Mutations in an antibody Fv modelled against an ABM domain-containing protein

Target, an ABM domain-containing protein: MADQQPLEPADQQPAEPADQQPAEPAVQQPAVVRMWTGVVRTADVDDYAHYVETTGMTAYRATPGNLDAWLLTRDLGDGRTEVTTVSRWRSLADITAFAGPDAEKAVFYPDDDRWLIERDERVRHYRQVGATPV

Starting Fv, with heavy and light chains each numbered sequentially: VH: QVQLVESGGGVVQPGRSLRLSCASSGFTFSDYHFHWVRQPPGKGLEWVAFIWFSGAIKYYSDSVKGRFTISRDNSKNTVYLQMNSLRAEDTALYYCAREEYGDNRPTGIHYWGQGTLVTVSS VL: EIVLTQSPSSLSASVQDRVTITCRASQVVYKFLAWFQQKPGKAPKLLIYAADKLQSGVPSRFRGSGSGTDFTLTISSLQPEDFATYYCQQDLSSSQTFGGGTKVDIK

This is the structural model for those sequences.
Amino acid sequence: MADQQPLEPADQQPAEPADQQPAEPAVQQPAVVRMWTGVVRTADVDDYAHYVETTGMTAYRATPGNLDAWLLTRDLGDGRTEVTTVSRWRSLADITAFAGPDAEKAVFYPDDDRWLIERDERVRHYRQVGATPV
Amino acid sequence: QVQLVESGGGVVQPGRSLRLSCASSGFTFSDYHFHWVRQPPGKGLEWVAFIWFSGAIKYYSDSVKGRFTISRDNSKNTVYLQMNSLRAEDTALYYCAREEYGDNRPTGIHYWGQGTLVTVSS
Amino acid sequence: EIVLTQSPSSLSASVQDRVTITCRASQVVYKFLAWFQQKPGKAPKLLIYAADKLQSGVPSRFRGSGSGTDFTLTISSLQPEDFATYYCQQDLSSSQTFGGGTKVDIK
Repeated sequence: MADQQPLEPADQQPAEPADQQPAEPAVQQPAVVRMWTGVVRTADVDDYAHYVETTGMTAYRATPGNLDAWLLTRDLGDGRTEVTTVSRWRSLADITAFAGPDAEKAVFYPDDDRWLIERDERVRHYRQVGATPV
Repeated sequence: QVQLVESGGGVVQPGRSLRLSCASSGFTFSDYHFHWVRQPPGKGLEWVAFIWFSGAIKYYSDSVKGRFTISRDNSKNTVYLQMNSLRAEDTALYYCAREEYGDNRPTGIHYWGQGTLVTVSS
Repeated sequence: EIVLTQSPSSLSASVQDRVTITCRASQVVYKFLAWFQQKPGKAPKLLIYAADKLQSGVPSRFRGSGSGTDFTLTISSLQPEDFATYYCQQDLSSSQTFGGGTKVDIK
């Protein structure tokens, strides 16, 4: 027997009991977005992206509260390319399990100096707005 | 100075469980990642498990995945290895080891404990 | 799993010899490779991290080199205290591994 409704009005109606009211839908919390940017030589971008995928991106995805993570690149037009890591999190508190008490501190790996011409030492965090929660 | 002391080893029958502890002192425990590494008598080193400084990230070798659990209690400066469903091939000296940092990055495993012996035999 | 193959499994050498030990990874590990020395009854001692960086307090006769899949530990002039077993270790992936070891014996 179906529960009800194409309907729906999810809240149209129902049923029952209790003294128990139906559970209200959980309030969606806006994701927190963490963004870090470094600059590499354009010739190195594919190798650097693979390196970051194996190191920092793997650690993001292994941390409880991480929703997803991906890389962005932007050719600067002068033989350099920006690489930006983007990750979405349930909360800032979840990020501290990866980054430590100072969530804005960047986490680096042994070969980062081989690749990075410039880098954010401080990481920015953003509240996600205007997105459809999934 | 930096000290790591493993305990909890012993002789057990296959299929049983043991819990190892690694008590530490001489440093800020909550700043460091830790490893368990084992060495069967007369054989080479085998990495077993890893735990992030916060406890949030854990990795296991394929040989122990699903049977062993690494954990830490930062209030007690102690790392644990819960070993379930023990097998004869788990017989080894188990080392606790601290991953080092320099300039905000890992720089290898420099400090090791003395090890605690686990023997799994019928 | 990334397999590390060390060569040779054992060797004999005399004091003052140049000793070379190799470690080959089954996949690219960049510079996520360390070298350890171990003497009987003792915990391993870190010699080299990040493929070629000498750990503090380790004599300069030890040298690490390589990147990617092929790595070498060189002892430029073997000393009596260097007779030991040497292990390579990769820590790139979430699943770390050690090589099988290379025993260096007195000739």

All structures and effects on binding are estimates from computational prediction, and none has been measured.

Design 1. Heavy F53R + light K31R ranks far lower than the starting Fv, which remains the baseline. In that baseline, heavy Phe53 lies against target Phe98 and Gly100, and light Lys31 makes a backbone hydrogen bond to target Asp111. The variant cannot be placed reliably. A charge may suit the nonpolar Phe98 patch poorly, but either mutation could be responsible.

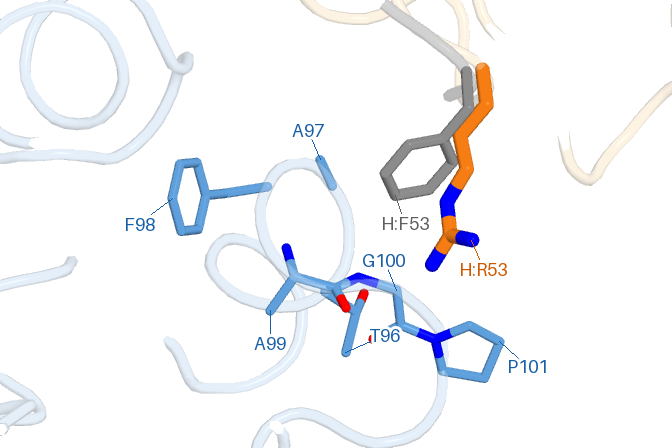
Heavy F53R, laid onto the earlier pose near target Phe98 and Gly100, with the old side chain gray, the new one orange and target residues blue. Only one of the repeated predictions is pictured each time, with dashes for its possible hydrogen bonds; the discussion ignores those that don't recur across predictions.

Design 2. Heavy P106M leaves predicted binding essentially unchanged and is not kept. The proline in CDR-H3 grazes target Phe108 and Pro110, whereas methionine rests against target Tyr109. One modest nonpolar contact appears to substitute for another.

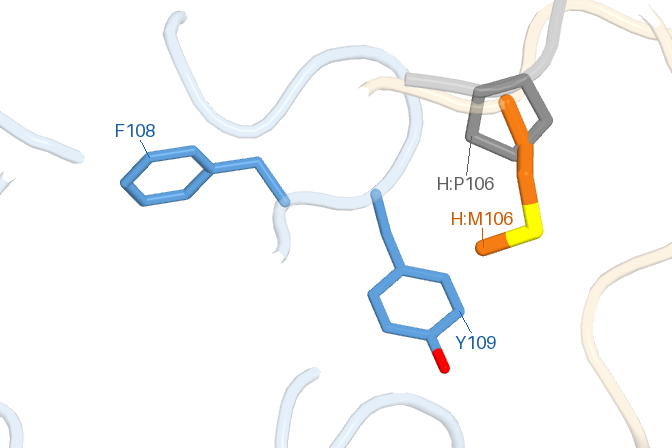
Heavy P106M with target Phe108 and Tyr109.

Design 3. With light Y30T, predicted binding is greatly reduced, and the baseline stands. Tyr30 in CDR-L1 hydrogen-bonds to target His50 and lies against His50 and Tyr51, while the variant has no dependable docked structure. Threonine retains a hydroxyl but probably lacks the reach and flat surface to engage these rings.

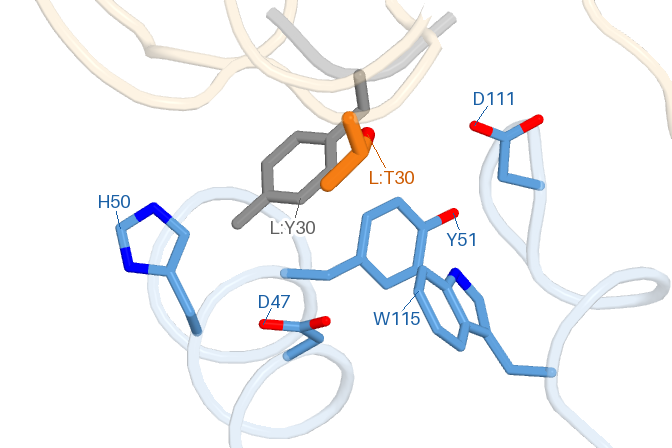
Light Y30T with target Asp47, His50 and Tyr51.

Design 4. Light F32D + L92F ranks far lower and is discarded. Phe32 in the baseline contacts target Tyr51, Thr55, Tyr109 and Pro110, and Leu92 in CDR-L3 meets target Thr54. The variant's position is uncertain. Burying a carboxylate in largely nonpolar surroundings could be costly, as could crowding at position 92.

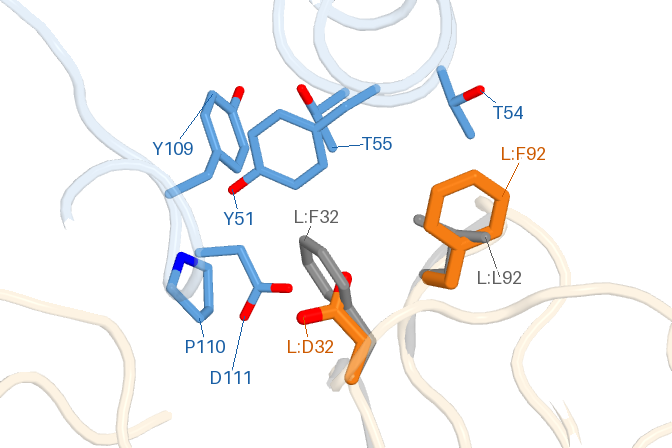
Light F32D + L92F, laid onto the earlier pose near target Tyr51, Thr54, Thr55 and Tyr109.

Design 5. Heavy A56L + light Y30V also ranks far lower and is dropped. Heavy Ala56 only skims target Ala62, Thr63, Pro64 and Ala97, and no reliable complex shows where leucine would sit. Given design 3, losing the light Tyr30 ring and its hydrogen bond to target His50 may be explanation enough.

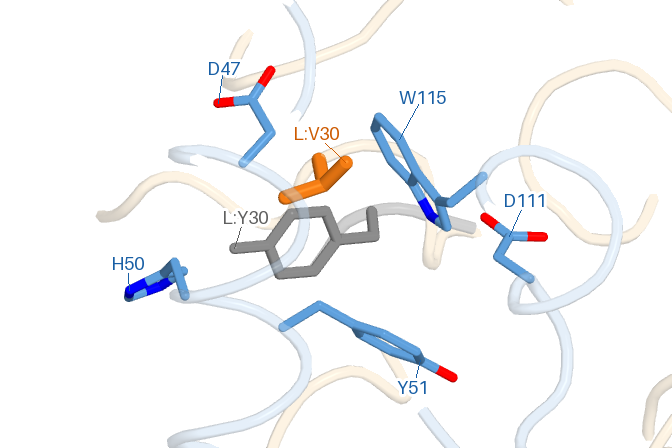
Light Y30V with target His50, Tyr51 and Trp115.

Design 6. Heavy N104V + light F32S improves predicted binding and becomes the baseline. Heavy Asn104 hydrogen-bonds to target Lys105, whereas valine settles against target Tyr109 and Pro110. Light Ser32 gives up most of the phenylalanine's contacts, only brushing target Tyr51 and Pro110, and light Leu92 now reaches Tyr51.

Heavy Arg105 gains a backbone-to-backbone hydrogen bond with target Phe108. It loses its packing there and its salt bridge to target Asp113, but also escapes the like charge of target Arg119. The smaller light residue may let CDR-H3 reseat, although neither mutation is tested alone.

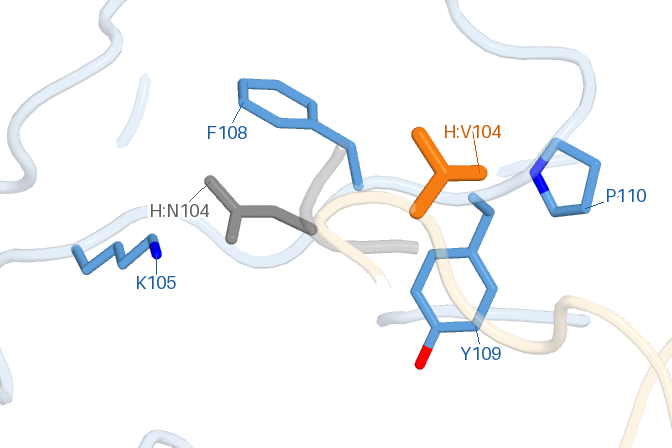
Heavy N104V with target Lys105, Phe108, Tyr109 and Pro110.

Design 7. Light K31H ranks higher and is carried forward. Histidine preserves the backbone hydrogen bond to target Asp111 and adds hydrogen bonds to Asp111 and Arg114. Target Arg114 also gains a hydrogen bond to the light Ala50 backbone and a salt bridge with light Asp52, despite nearing light Lys53. A largely neutral ring that can donate and accept hydrogen bonds probably suits this mixed-charge site better than lysine.

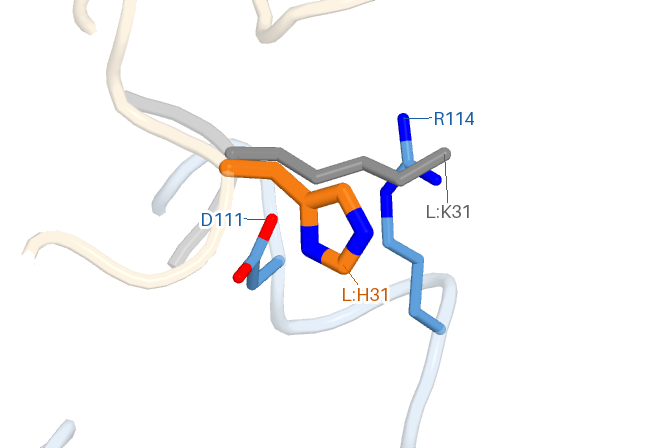
Light K31H with target Asp111 and Arg114.

Design 8. Predicted binding is sharply reduced by heavy I57N + V104I, so design 7 stays the baseline. Ile57 in CDR-H2 covers target Ala59, Ala62 and Thr63. Asparagine keeps the Ala62 contact and hydrogen-bonds to the Ala59 backbone and Thr63, but the Fv shifts on the target. Heavy Val104 has no persistent contact in this baseline, and isoleucine only grazes target Phe108 and Tyr109. The new hydrogen bonds may not repay the lost nonpolar cover.

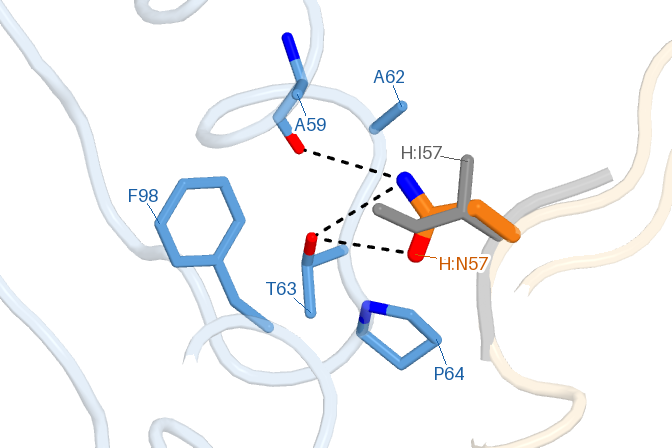
Heavy I57N with target Ala59, Ala62 and Thr63.

Design 9. Heavy F53L + P106I ranks lower and is not retained. Phe53 contacts target Phe98 and Gly100, and Pro106 now contacts target Pro110, but neither replacement stays in touch with the target. Both are hydrophobic, which suggests that shape matters at one or both positions.

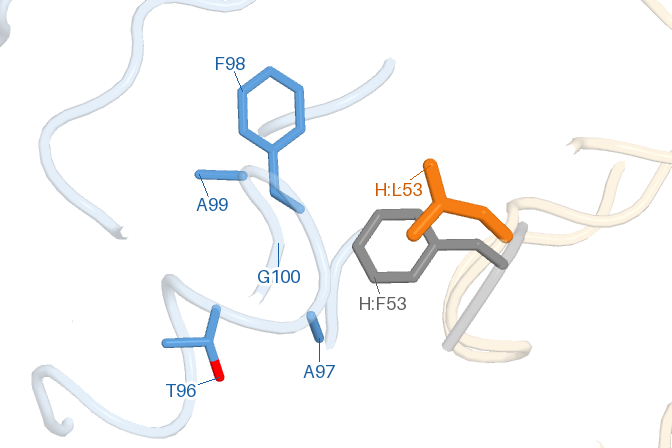
Heavy F53L with target Phe98, Ala99 and Gly100.

Design 10. Heavy Y59W + P106M ranks higher, giving a new baseline. Tyrosine meets target Ala62, while the broader tryptophan spans target Ala59 as well. Methionine maintains the contact with target Pro110, heavy Val104 picks up target Phe108, and light Tyr30 loses its packing against target His50. Added nonpolar contact is a plausible cause. P106M alone made no difference in design 2, but that background differs, so the credit remains shared.

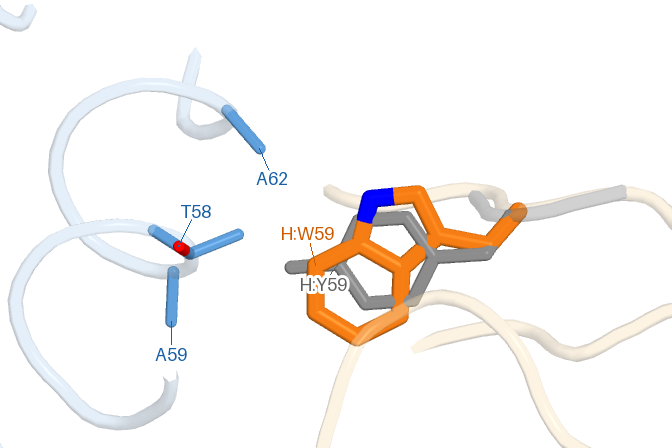
Heavy Y59W with target Thr58, Ala59 and Ala62.

Design 11. With heavy S54R + light S94V, the Fv ranks far lower, and neither mutation is kept. Heavy Ser54 hydrogen-bonds to the backbone of target Ala97. Arginine bonds to the target Thr96 backbone instead, lying against Ala97 and Gly100. Light position 94 skims target Thr58 either way. Despite some new contacts nearby, heavy Phe53 loses target Phe98 and light Ser93 loses target Thr54, suggesting that the bulkier residues disturb the fit.

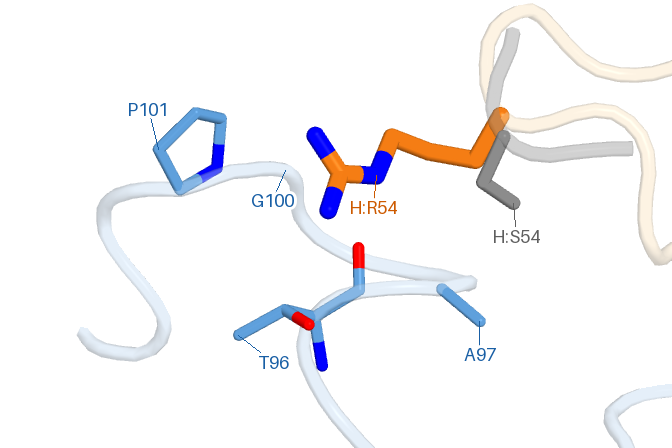
Heavy S54R with target Thr96, Ala97 and Gly100.

Design 12. Heavy V104Y ranks about level with the baseline and is not adopted. Valine contacts target Phe108, Tyr109 and Pro110, whereas tyrosine merely brushes Phe108, and heavy Trp59 loses target Ala59. The thinner contacts do not explain the even result.

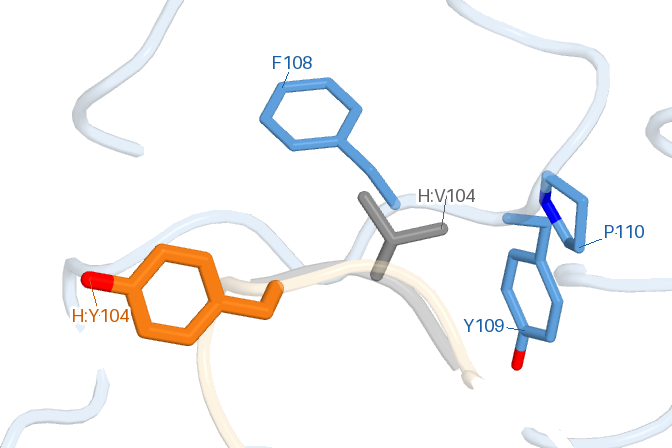
Heavy V104Y with target Phe108, Tyr109 and Pro110.

Design 13. Heavy A56R + light S32H greatly reduces predicted binding and is set aside. Arginine presses against target Pro64 and Ala97, which alanine only skims. Histidine, unlike serine, hydrogen-bonds to target Tyr51 and contacts Tyr109 and Pro110. However, heavy Ile57 loses target Ala59, and light Ser93 loses its contact and hydrogen bond with target Thr54. The added bulk may displace more useful interactions.

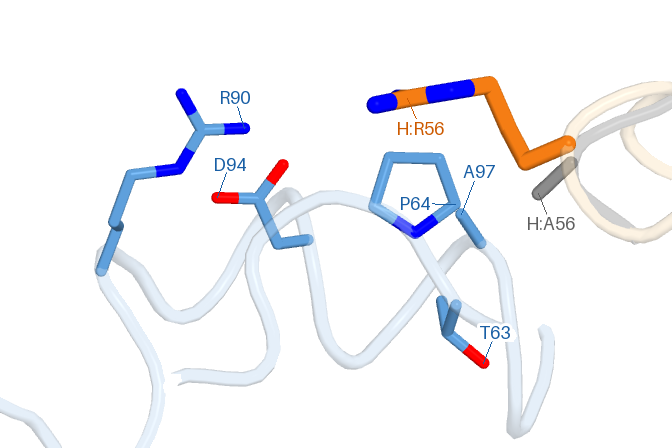
Heavy A56R with target Thr63, Pro64 and Ala97.

Design 14. Predicted binding is about the same with heavy W59Y + Y101R, and the baseline is retained. The restored tyrosine contacts target Thr58 and Ala62 in place of Ala59 and Ala62, while heavy position 101 has no lasting contact in either form. Light Tyr30 gains contacts with target Asp47 and His50 as light Ser93 loses target Thr54. Either aromatic residue thus seems acceptable at heavy position 59.

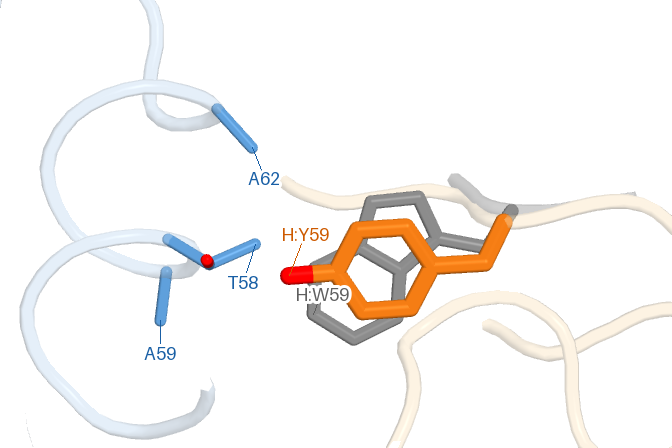
Heavy W59Y with target Thr58, Ala59 and Ala62.

Design 15. Heavy V104A + R105P makes little difference to the ranking and is not kept. Alanine only grazes target Phe108. Proline, lacking an amide hydrogen, gives up the backbone bond to Phe108 but contacts target Val107 and Tyr109. Light His31 loses its backbone bond to target Asp111, and light Tyr30 regains packing with target His50. The new contacts, or a stiffer loop, may offset the losses.

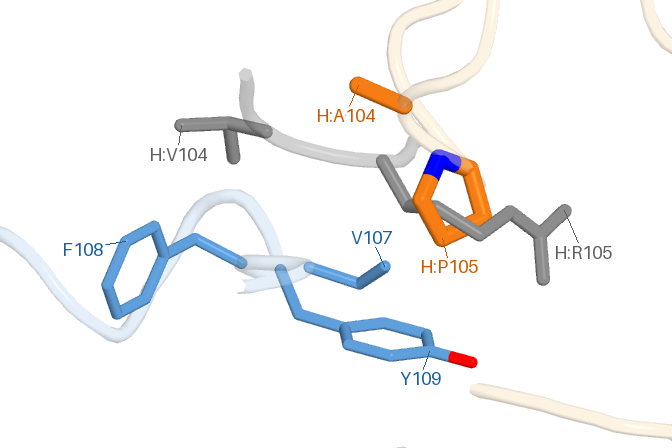
Heavy V104A + R105P near target Val107, Phe108 and Tyr109, with the old binder laid onto the new pose.

Design 16. Heavy S54G + Y101F reduces predicted binding, leaving the baseline in place. Glycine loses the serine's contact with target Ala97 and the hydrogen bond to its backbone. Heavy position 101 stays clear of the target, so the serine is the likelier cause.

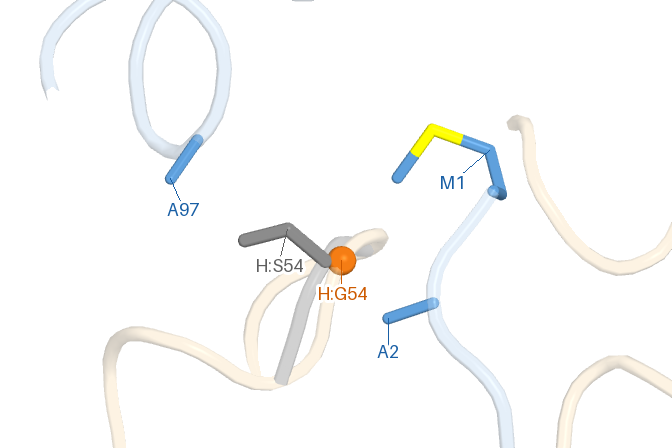
Heavy S54G with target Met1, Ala2 and Ala97.

Design 17. Light Y30H leaves predicted binding essentially unchanged and is not adopted. Histidine keeps the hydrogen bond to target His50 and the contacts with Tyr51 and Trp115, and also lies against Asp47 and His50. Compared with threonine and valine, this suggests that a polar ring is what the site requires.

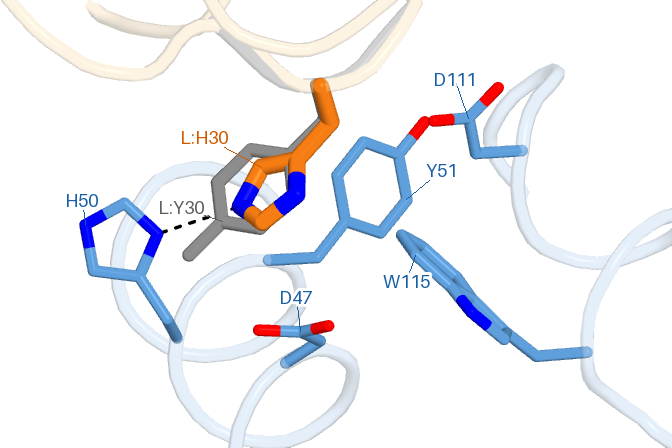
Light Y30H near target His50, Tyr51 and Trp115, with the old binder laid onto the new pose.

The best Fv is design 10, with heavy Y59W + N104V + P106M and light K31H + F32S. It ranks far higher than the start, and its interface is predicted with confidence.

Final sequence: VH: QVQLVESGGGVVQPGRSLRLSCASSGFTFSDYHFHWVRQPPGKGLEWVAFIWFSGAIKWYSDSVKGRFTISRDNSKNTVYLQMNSLRAEDTALYYCAREEYGDVRMTGIHYWGQGTLVTVSS VL: EIVLTQSPSSLSASVQDRVTITCRASQVVYHSLAWFQQKPGKAPKLLIYAADKLQSGVPSRFRGSGSGTDFTLTISSLQPEDFATYYCQQDLSSSQTFGGGTKVDIK

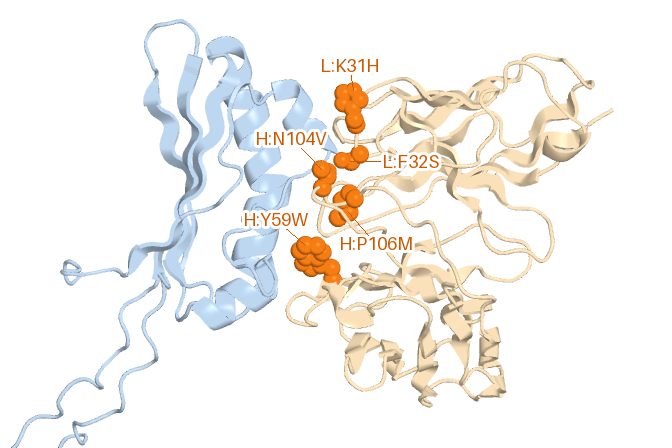
The final complex, with the target pale blue, the Fv pale orange and side chains that differ from the start as orange spheres.

The predictions favor a CDR-H2 that covers target Ala59–Thr63 and Ala97–Gly100 with nonpolar side chains while hydrogen-bonding to exposed backbone. Heavy Trp52, never mutated, does both. It is supported by aromatic Phe53, a small hydrogen-bonding Ser54, aliphatic Ile57 and an aromatic residue at heavy position 59. CDR-H3 meets target Phe108–Pro110 through backbone hydrogen bonds from heavy Asp103 and Arg105 and nonpolar contacts from Val104 and Met106, with latitude at positions 104 and 105.

On the light chain, the predictions favor tyrosine or histidine at position 30 for target His50 and Tyr51. Histidine at 31, the one gain traced to a single mutation, engages target Asp111 and Arg114, helped by light Asp52. A small residue at light position 32 appears to suit the final arrangement, with Leu92 and Ser93 against target Thr54.

Short branched residues at light position 30 are best avoided. Evidence from paired mutations also argues against replacing heavy Phe53, Ser54 or Ile57, enlarging heavy Ala56, or placing aspartate or histidine at light position 32.